Nanobody swaps against a DUF3887 domain-containing protein from Myroides

This site asks a binder to cover a helical face and a neighboring strand, where aromatic and other nonpolar side chains lie among charged and polar ones. The chemical problem is to bury the greasy patches without leaving polar groups short of partners.

The target is a DUF3887 domain-containing protein from Myroides, possibly just one domain of it: MRKIFTILLMALAFVACKDTKQSKSLGDQRAGESVIGYYYSFVMSQQFDSIANYVDDDSFTDQQVADLLKVIKERKDSLGTVQSFKMTDWKLTEQNKKEKTKDFYFDYEVTYANKTTKERVFLERDGKELKISKIEFDVQ

The starting binder is a nanobody: EVKLVESGGGLVQPGGSLRLSCAASGSIFKIFFAGWYRQTPGKQRDLVADIFIDGMTPYGDSVKGRFTISRDNTKNTVYLQMNSLKPEDTAVYYCYGFFIFAEFYWGQGTQVTVSS

Structure prediction before any mutation:
């Protein structure tokens, strides 16, 4: 059974200096890249049912998971298979130190057989686990 | 920088076997996943097999039961054992890897030809 990293959420409301943040940000970056790397590898290997294990149960109903998988399959049919993916930016968007939760988004340049486009993957800490809470396709 | 070096392709008769190797070289090596895609002329690359860091090994439907992917982390090498080969397995086989710095690499491809 696969395990997803658990990450604490930190608030970054007023950042004037990033020296201490960089050490924590690197760990958060690696955890997010790992989860999203598994996501894209499941898309590439057509293991669509495995994607459901990486989505946040509080953010997705069963129907919303099915709808997401349908969109992913339709994108494969129209754009071809994913050929590569590369993180281009990421941010910690919300942190609750009391609840020990964090929210992120990660931007990816994704190369399909027929198109290169940007996708934004949102991650939330769910207890000790970091899971996908939303995916935006074809981001400007 | 990571380089992927493929070997083991060639001409084989139907029912025969081949073993493909993909050696990763470079200063840093930790694979999140690696595997093989194949491509026939005029078609997109299709999944053959993946191997994940936790040992999960998904296969494409057309090769399941006939092909086996494995890896040797001490040699930074991924293998594809291809048994019971059929003419429809004829393709260019591409190795790929996703590494700890979120870098994705393709090999140059190796031709596998299955014909009588």
């Amino acid at each position: 059974m696969r395990k997803i990293f658990t990450i604490l959420l930190m608030a970054l409301a007023f950042v004037a200096c990033k020296d201490t943040k960089q050490s924590k940000s690197l760990g958060d970056q690696r955890a997010g890249e790992s989860v999203i790397g598994y996501y894209y590898s499941f898309v590439m290997s057509q293991q669509f049912d495995s994607i459901a294990n990486y989505v946040d149960d509080d953010s997705f109903t069963d129907q919303q998971v099915a709808d997401l998988l349908k969109v992913i399959k339709e994108r494969k049919d129209s754009l071809g298979t994913v050929q590569s993916f590369k993180m281009t930016d990421w941010k910690l968007t919300e942190q609750n130190k009391k609840e020990k939760t964090k929210d992120f988004y990660f931007d990816y340049e994704v190369t399909y057989a027929n198109k290169t486009t940007k996708e934004r993957v949102f991650l939330e800490r769910d207890g000790k686990e970091l899971k996908i809470s939303k995916i935006e396709f074809d981001v400007q | 920088e990571v380089k992927l070096v493929e070997s083991g392709g060639g001409l084989v008769q139907p029912g025969g076997s081949l073993r493909l190797s993909c050696a990763a070289s470079g200063s840093i090596f930790k694979i999140f996943f690696a595997g093989w895609y194949r491509q026939t002329p005029g078609k997109q690359r299709d999944l053959v097999a993946d191997i994940f860091i936790d040992g999960m090994t998904p296969y494409g439907d057309s090769v399941k039961g006939r092909f086996t992917i494995s890896r040797d982390n001490t040699k930074n090498t991924v293998y594809l054992q291809m048994n019971s080969l059929k003419p429809e397995d004829t393709a260019v086989y591409y190795c790929y890897g996703f590494f700890i710095f979120a870098e994705f690499y393709w090999g140059q491809g190796t031709q596998v030809t299955v014909s009588s």

Numbering runs sequentially along each chain, with no antibody scheme, and every swap is in the binder. All structures and binding effects here are computed, and none is measured.

The first candidate is F32L/F33M/D50E/F101L. Binder Phe32 rests on target Ser34, and Phe33 on target Ser41 and Phe85. Asp50 grazes target Ser41 and Ser45, while Phe101 meets target Arg30. The set comes out behind the starting design in the prediction, with no reliable placement. Losing three rings may cost too much contact surface, though no single swap can be blamed.

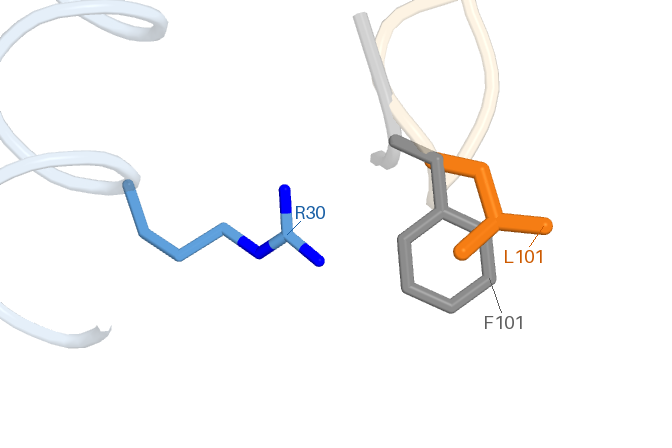
F101L near target Arg30, overlaid on the earlier pose, with the old side chain gray, the new one orange and target residues blue. Only one of the repeated predictions is pictured each time, with dashes for its possible hydrogen bonds; the description keeps to bonds found in a majority of the models.

Next is I53S/P58I/I100F/F104I. In CDR2, Ile53 skims target Tyr38 and Pro58 touches target Gln47. In CDR3, Ile100 has no steady partner, while Phe104 lies across target Met44, Ser84 and Phe85. The combination is computed to be unfavorable, and its pose is uncertain. Isoleucine may cover that patch less well than the flat ring at 104.

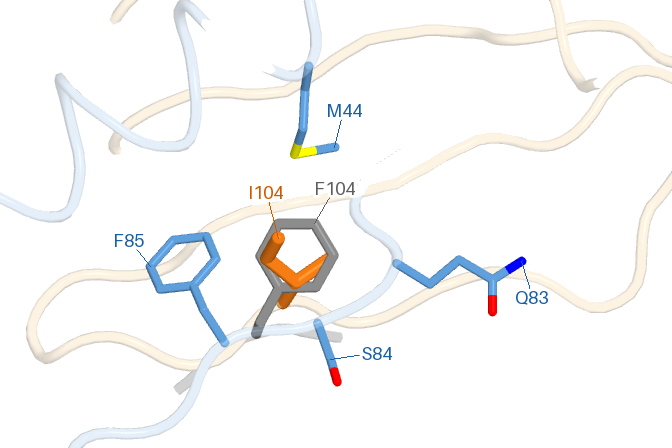
F104I beside target Met44, Gln83, Ser84 and Phe85.

F52L/F98M/F101Y alters the rings that meet target Tyr38, Ser41 and Phe42 (Phe52), Gly37 and Phe85 (Phe98), and Arg30 (Phe101). It falls behind in the prediction and yields no trustworthy complex. One possible cost is the loss of ring-to-ring contact at 52. The starting design remains the current lead.

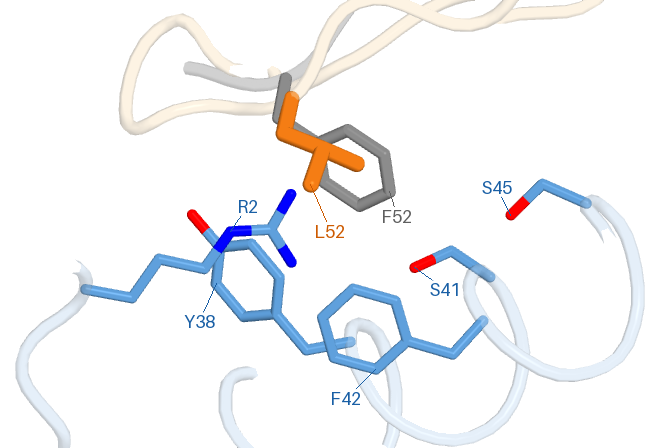
F52L overlaid on the earlier pose, near target Tyr38, Ser41 and Phe42.

In K30D/F98V/I100F/A102G, only Phe98 begins with steady contacts, to target Gly37 and Phe85. The candidate comes out far ahead in the prediction and becomes the current lead, in a shifted pose. Val98 keeps target Phe85, Phe100 lies against target Gln29, Arg30 and Glu33, and the Gly102 backbone hydrogen-bonds to that glutamate. Asp30 makes no lasting contact. Binder Phe33 moves from target Ser41 toward Ser34, and Phe32 gains target Arg30 and Glu33.

Glycine may let CDR3 approach closely while the new ring covers the aliphatic stems of polar side chains. The credit is shared, however, and I100F also appeared in an earlier losing set.

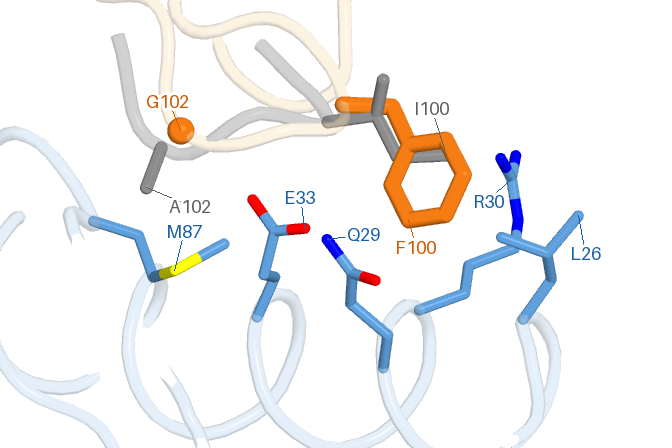
I100F and A102G near target Gln29, Arg30, Glu33 and Met87, with the old binder overlaid on the new pose.

Y96G/F99W/G102L/Y105F changes Tyr96, which leans on target Met44, along with Phe99, which brushes target Glu33, and Gly102, which bonds to it. Tyr105 has no stable partner. The result is computed to be strongly unfavorable. The pose moves, Gly96 loses the methionine, and Leu102 merely skims target Lys86 and Met87, while Trp99 and Phe105 find no steady partner. New contacts from binder Gln44 to target Gly80 and Thr81 apparently cannot offset the lost packing and Glu33 bond.

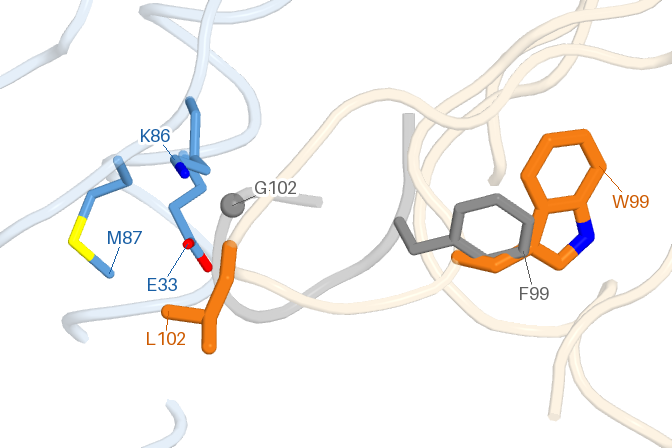
G102L and F99W with target Glu33, Lys86 and Met87.

M56L/P58V/F101A/Y105G follows. Met56 lightly touches target Phe42 and Tyr54, Pro58 lightly touches target Phe42 and Gln47, and Tyr105 holds nothing. Phe101 now rests on target Leu26 and Gln29, with its backbone bonded to Glu33. The prediction puts this candidate far behind, without a dependable pose. The contacts do not single out a cause.

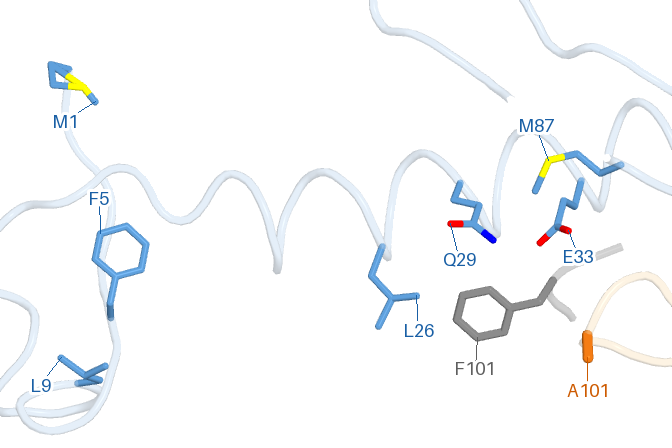
F101A near target Leu26, Gln29, Glu33 and Met87.

F32I/F52V/P58G/F104P replaces Phe32 on target Arg30 and Glu33, Phe52 on target Tyr38, Ser41 and Phe42, and the lightly engaged Pro58. It also replaces Phe104, which spans target Met44 and Ser84 through Lys86. The computed effect is heavily unfavorable, and no clear docking emerges. Stripping rings from both the helix and the strand plausibly removes too much support.

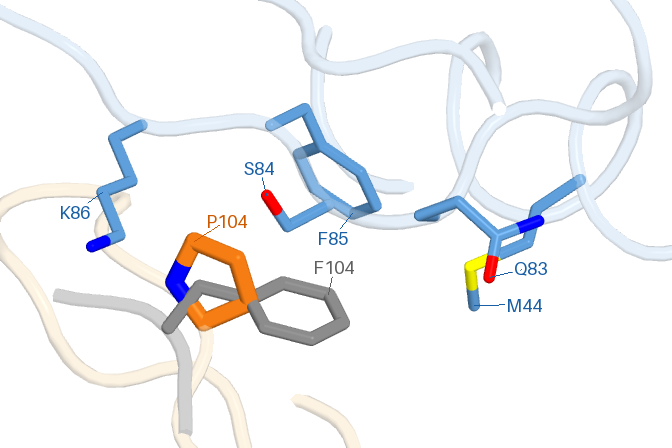
F104P overlaid on the earlier pose, beside target Met44 and Gln83 through Lys86.

With F29G/F33T/G102R/Y105F, the engaged residues are Phe33, on target Ser34, Gly37 and Tyr38, and Gly102, bonded to target Glu33. Phe29 and Tyr105 lack steady contacts. This set lands far behind in the prediction and cannot be placed with confidence. Arginine could in principle pair with the glutamate, but like leucine it may be too bulky here. Threonine also offers the helix less surface than a ring does.

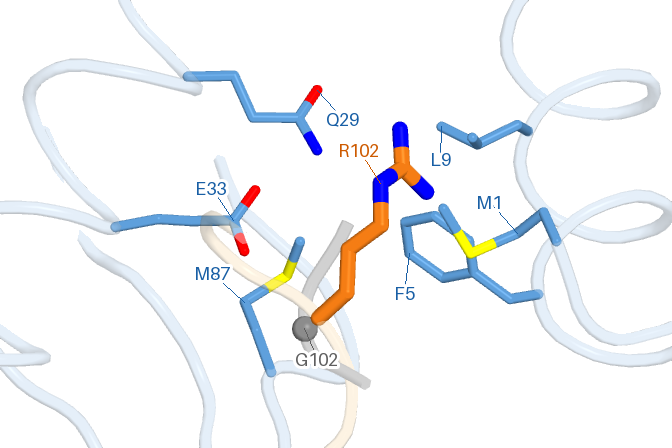
G102R overlaid on the earlier pose, near target Gln29, Glu33 and Met87.

F33H/Y96L/F99N/F100Y revisits Phe33 on the target helix, Tyr96 on target Met44 and Phe99 at the edge of target Glu33, and changes Phe100 on target Gln29, Arg30 and Glu33. It is computed to be unfavorable by a wide margin. In a shifted pose, His33 hydrogen-bonds to target Ser41, Leu96 keeps Met44, Asn99 has no steady partner and Tyr100 moves to target Ser34. Binder Phe32 also leaves target Arg30 and Glu33. The new bond seems a poor trade for the packing lost there.

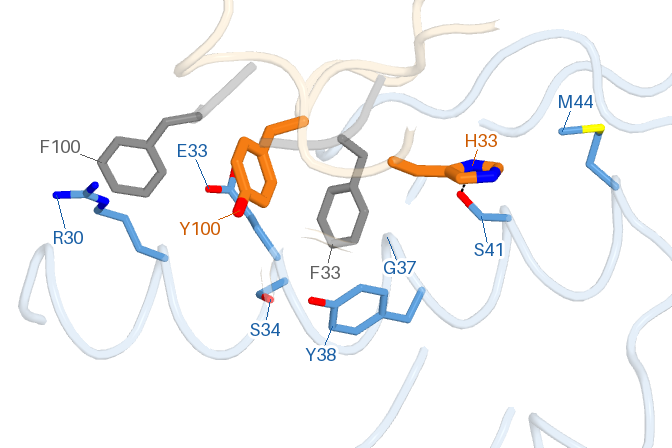
F33H and F100Y with target Arg30, Glu33, Ser34, Tyr38 and Ser41.

I53P changes a CDR2 residue that only glances off target Arg30, Ser34 and Tyr38. It comes out ahead in the prediction and joins the current lead. Pro53 sits against target Tyr38, and this gain belongs to one swap. Proline rings often stack well on aromatic faces, and the restricted backbone may also steady the loop.

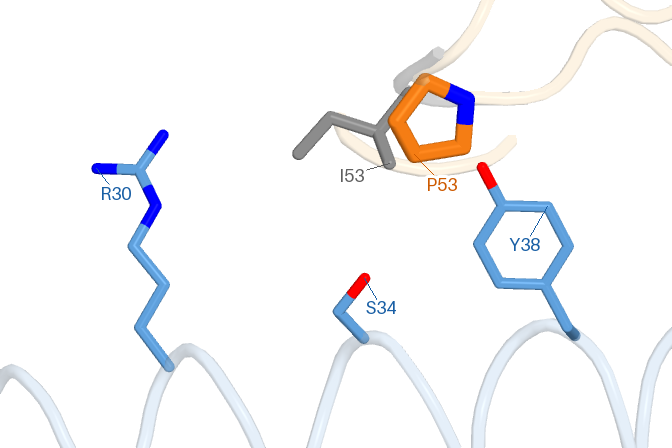
I53P beside target Arg30, Ser34 and Tyr38.

F52Y/P58V/Y96L/F99R alters Phe52 on target Tyr38, Ser41 and Phe42, and Tyr96 on target Met44, plus the faint contacts of Pro58 with target Phe42 and Gln47 and of Phe99 with target Glu33. The prediction leaves it far behind, with its placement unresolved. Tyrosine keeps the ring at 52, so either its hydroxyl fits poorly or the other swaps do the damage.

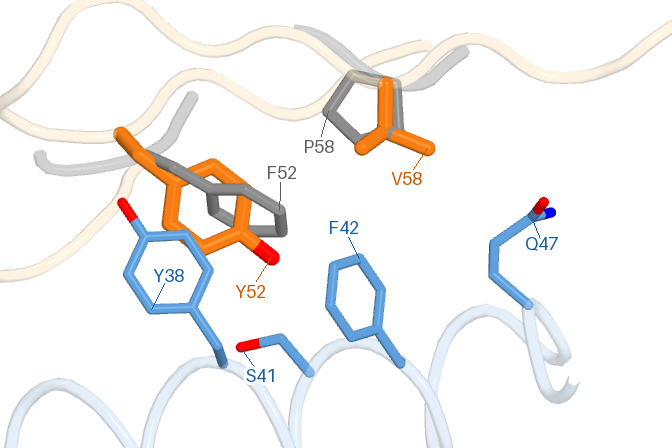
F52Y and P58V near target Tyr38, Ser41, Phe42 and Gln47.

P58I now appears alone, replacing the proline that skims target Phe42 and Gln47. It comes out about level in the prediction and is not kept. Ile58 makes fuller contact with both residues, and binder Met56 gains target Tyr38. Why the extra contact brings no clear benefit is not evident.

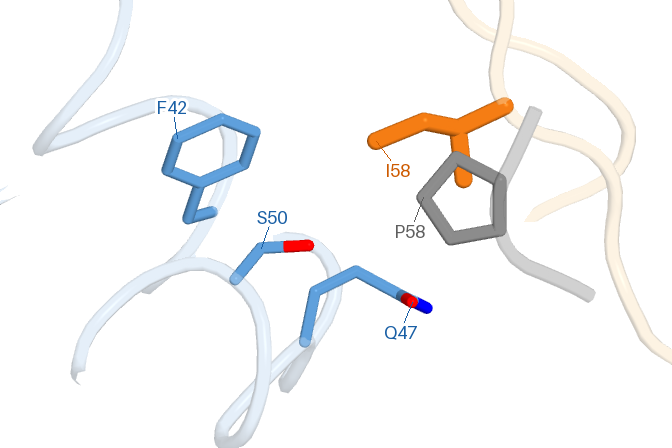
P58I with target Phe42, Gln47 and Ser50.

P53I/M56Y/F101L undoes the proline on target Tyr38, enlarges Met56 near target Phe42 and Tyr54, and trims Phe101, which touches target Leu26 and Gln29 and bonds to Glu33. It is computed to be sharply unfavorable, with no credible pose. Giving up Pro53 probably contributes, given its earlier gain, but the other swaps may add to the loss.

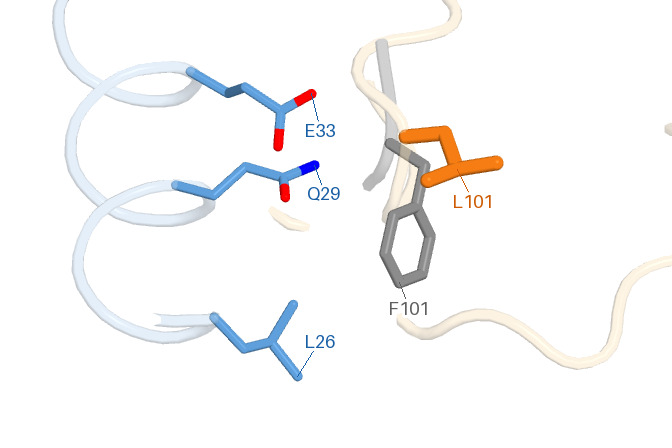
F101L beside target Leu26, Gln29 and Glu33.

F104S changes only the ring lying over target Met44, Ser84, Phe85 and Lys86. The candidate drops far behind in the prediction, and the complex becomes uncertain. A small polar serine presumably leaves this patch uncovered. That fits the losing sets with isoleucine and proline here, suggesting a need for a broad nonpolar face.

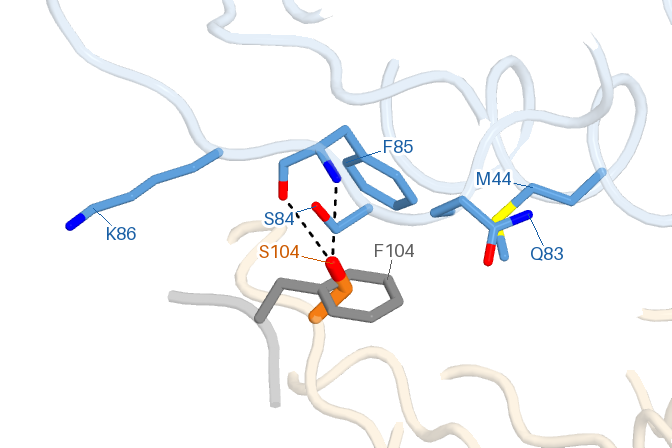
F104S with target Met44 and Gln83 through Lys86.

F32V/P58I/F101G acts on Phe32, now against target Glu33 and Ser34, on Pro58 near target Phe42 and Gln47, and on Phe101, which meets target Leu26, Gln29 and Glu33. The set is computed to be favorable and becomes the current lead. Val32 has no steady contact, Ile58 rests on Phe42 and Gln47, and Gly101 keeps the backbone bond to Glu33. Binder Met56 gains target Tyr38 and Phe42, and binder Tyr37 regains a bond to the target Met44 backbone.

The rings at 32 and 101 thus appear dispensable in this setting. Glycine may allow a loop shape that alanine, leucine and tyrosine do not, but no swap at 101 is tested alone.

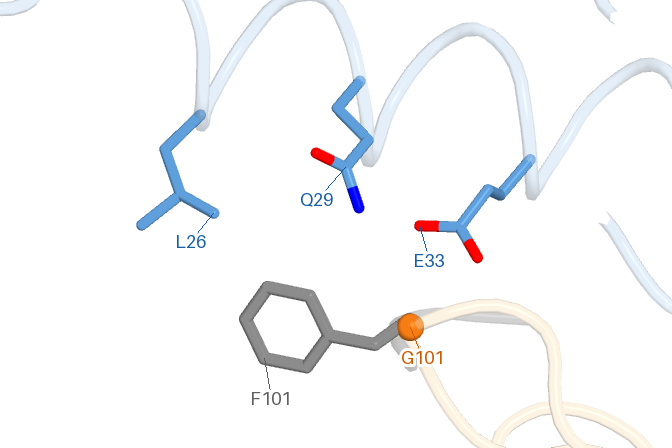
F101G near target Leu26, Gln29 and Glu33.

The best design overall carries K30D/F32V/I53P/P58I/F98V/I100F/F101G/A102G and comes out far ahead of the start in the prediction, with a confidently modelled interface: EVKLVESGGGLVQPGGSLRLSCAASGSIFDIVFAGWYRQTPGKQRDLVADIFPDGMTIYGDSVKGRFTISRDNTKNTVYLQMNSLKPEDTAVYYCYGVFFGGEFYWGQGTQVTVSS

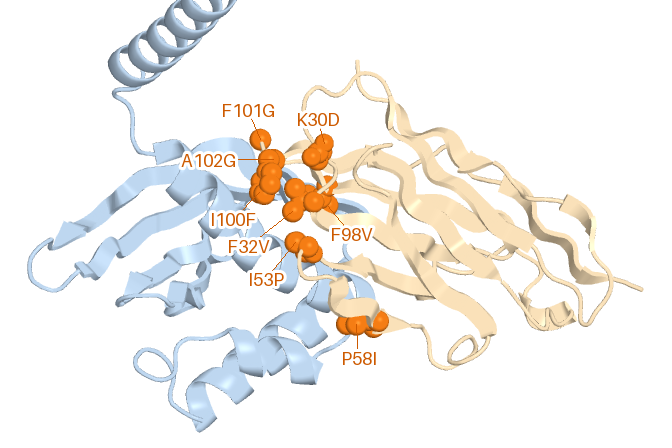
The final complex, with the target pale blue, the binder pale orange and side chains that differ from the start as orange spheres.

The predictions favor nonpolar cover on both helix and strand. The clearest evidence is for binder Phe104 over target Met44 and Ser84 through Lys86, and for Pro53 against target Tyr38. Around the same tyrosine, the favored design keeps Phe33 and Phe52 and hydrogen-bonds through Asp54, while Met56 and Ile58 cover target Phe42. Tyr96 meets target Met44, and the compact Val98 suffices at target Phe85.

Near target Arg30 and Glu33, the predictions favor Phe100 followed by two glycines whose backbones bond to the glutamate, with Gly102 also bonding to the target Met87 backbone. Framework Tyr37 and Trp106 add bonds to the target backbone at Met44, Ser45 and Gln83. The predictions argue most directly against a small polar residue at 104. They also discourage bulk at 102 and replacing the residues at 33, 52 or 96, although those warnings rest on combined swaps.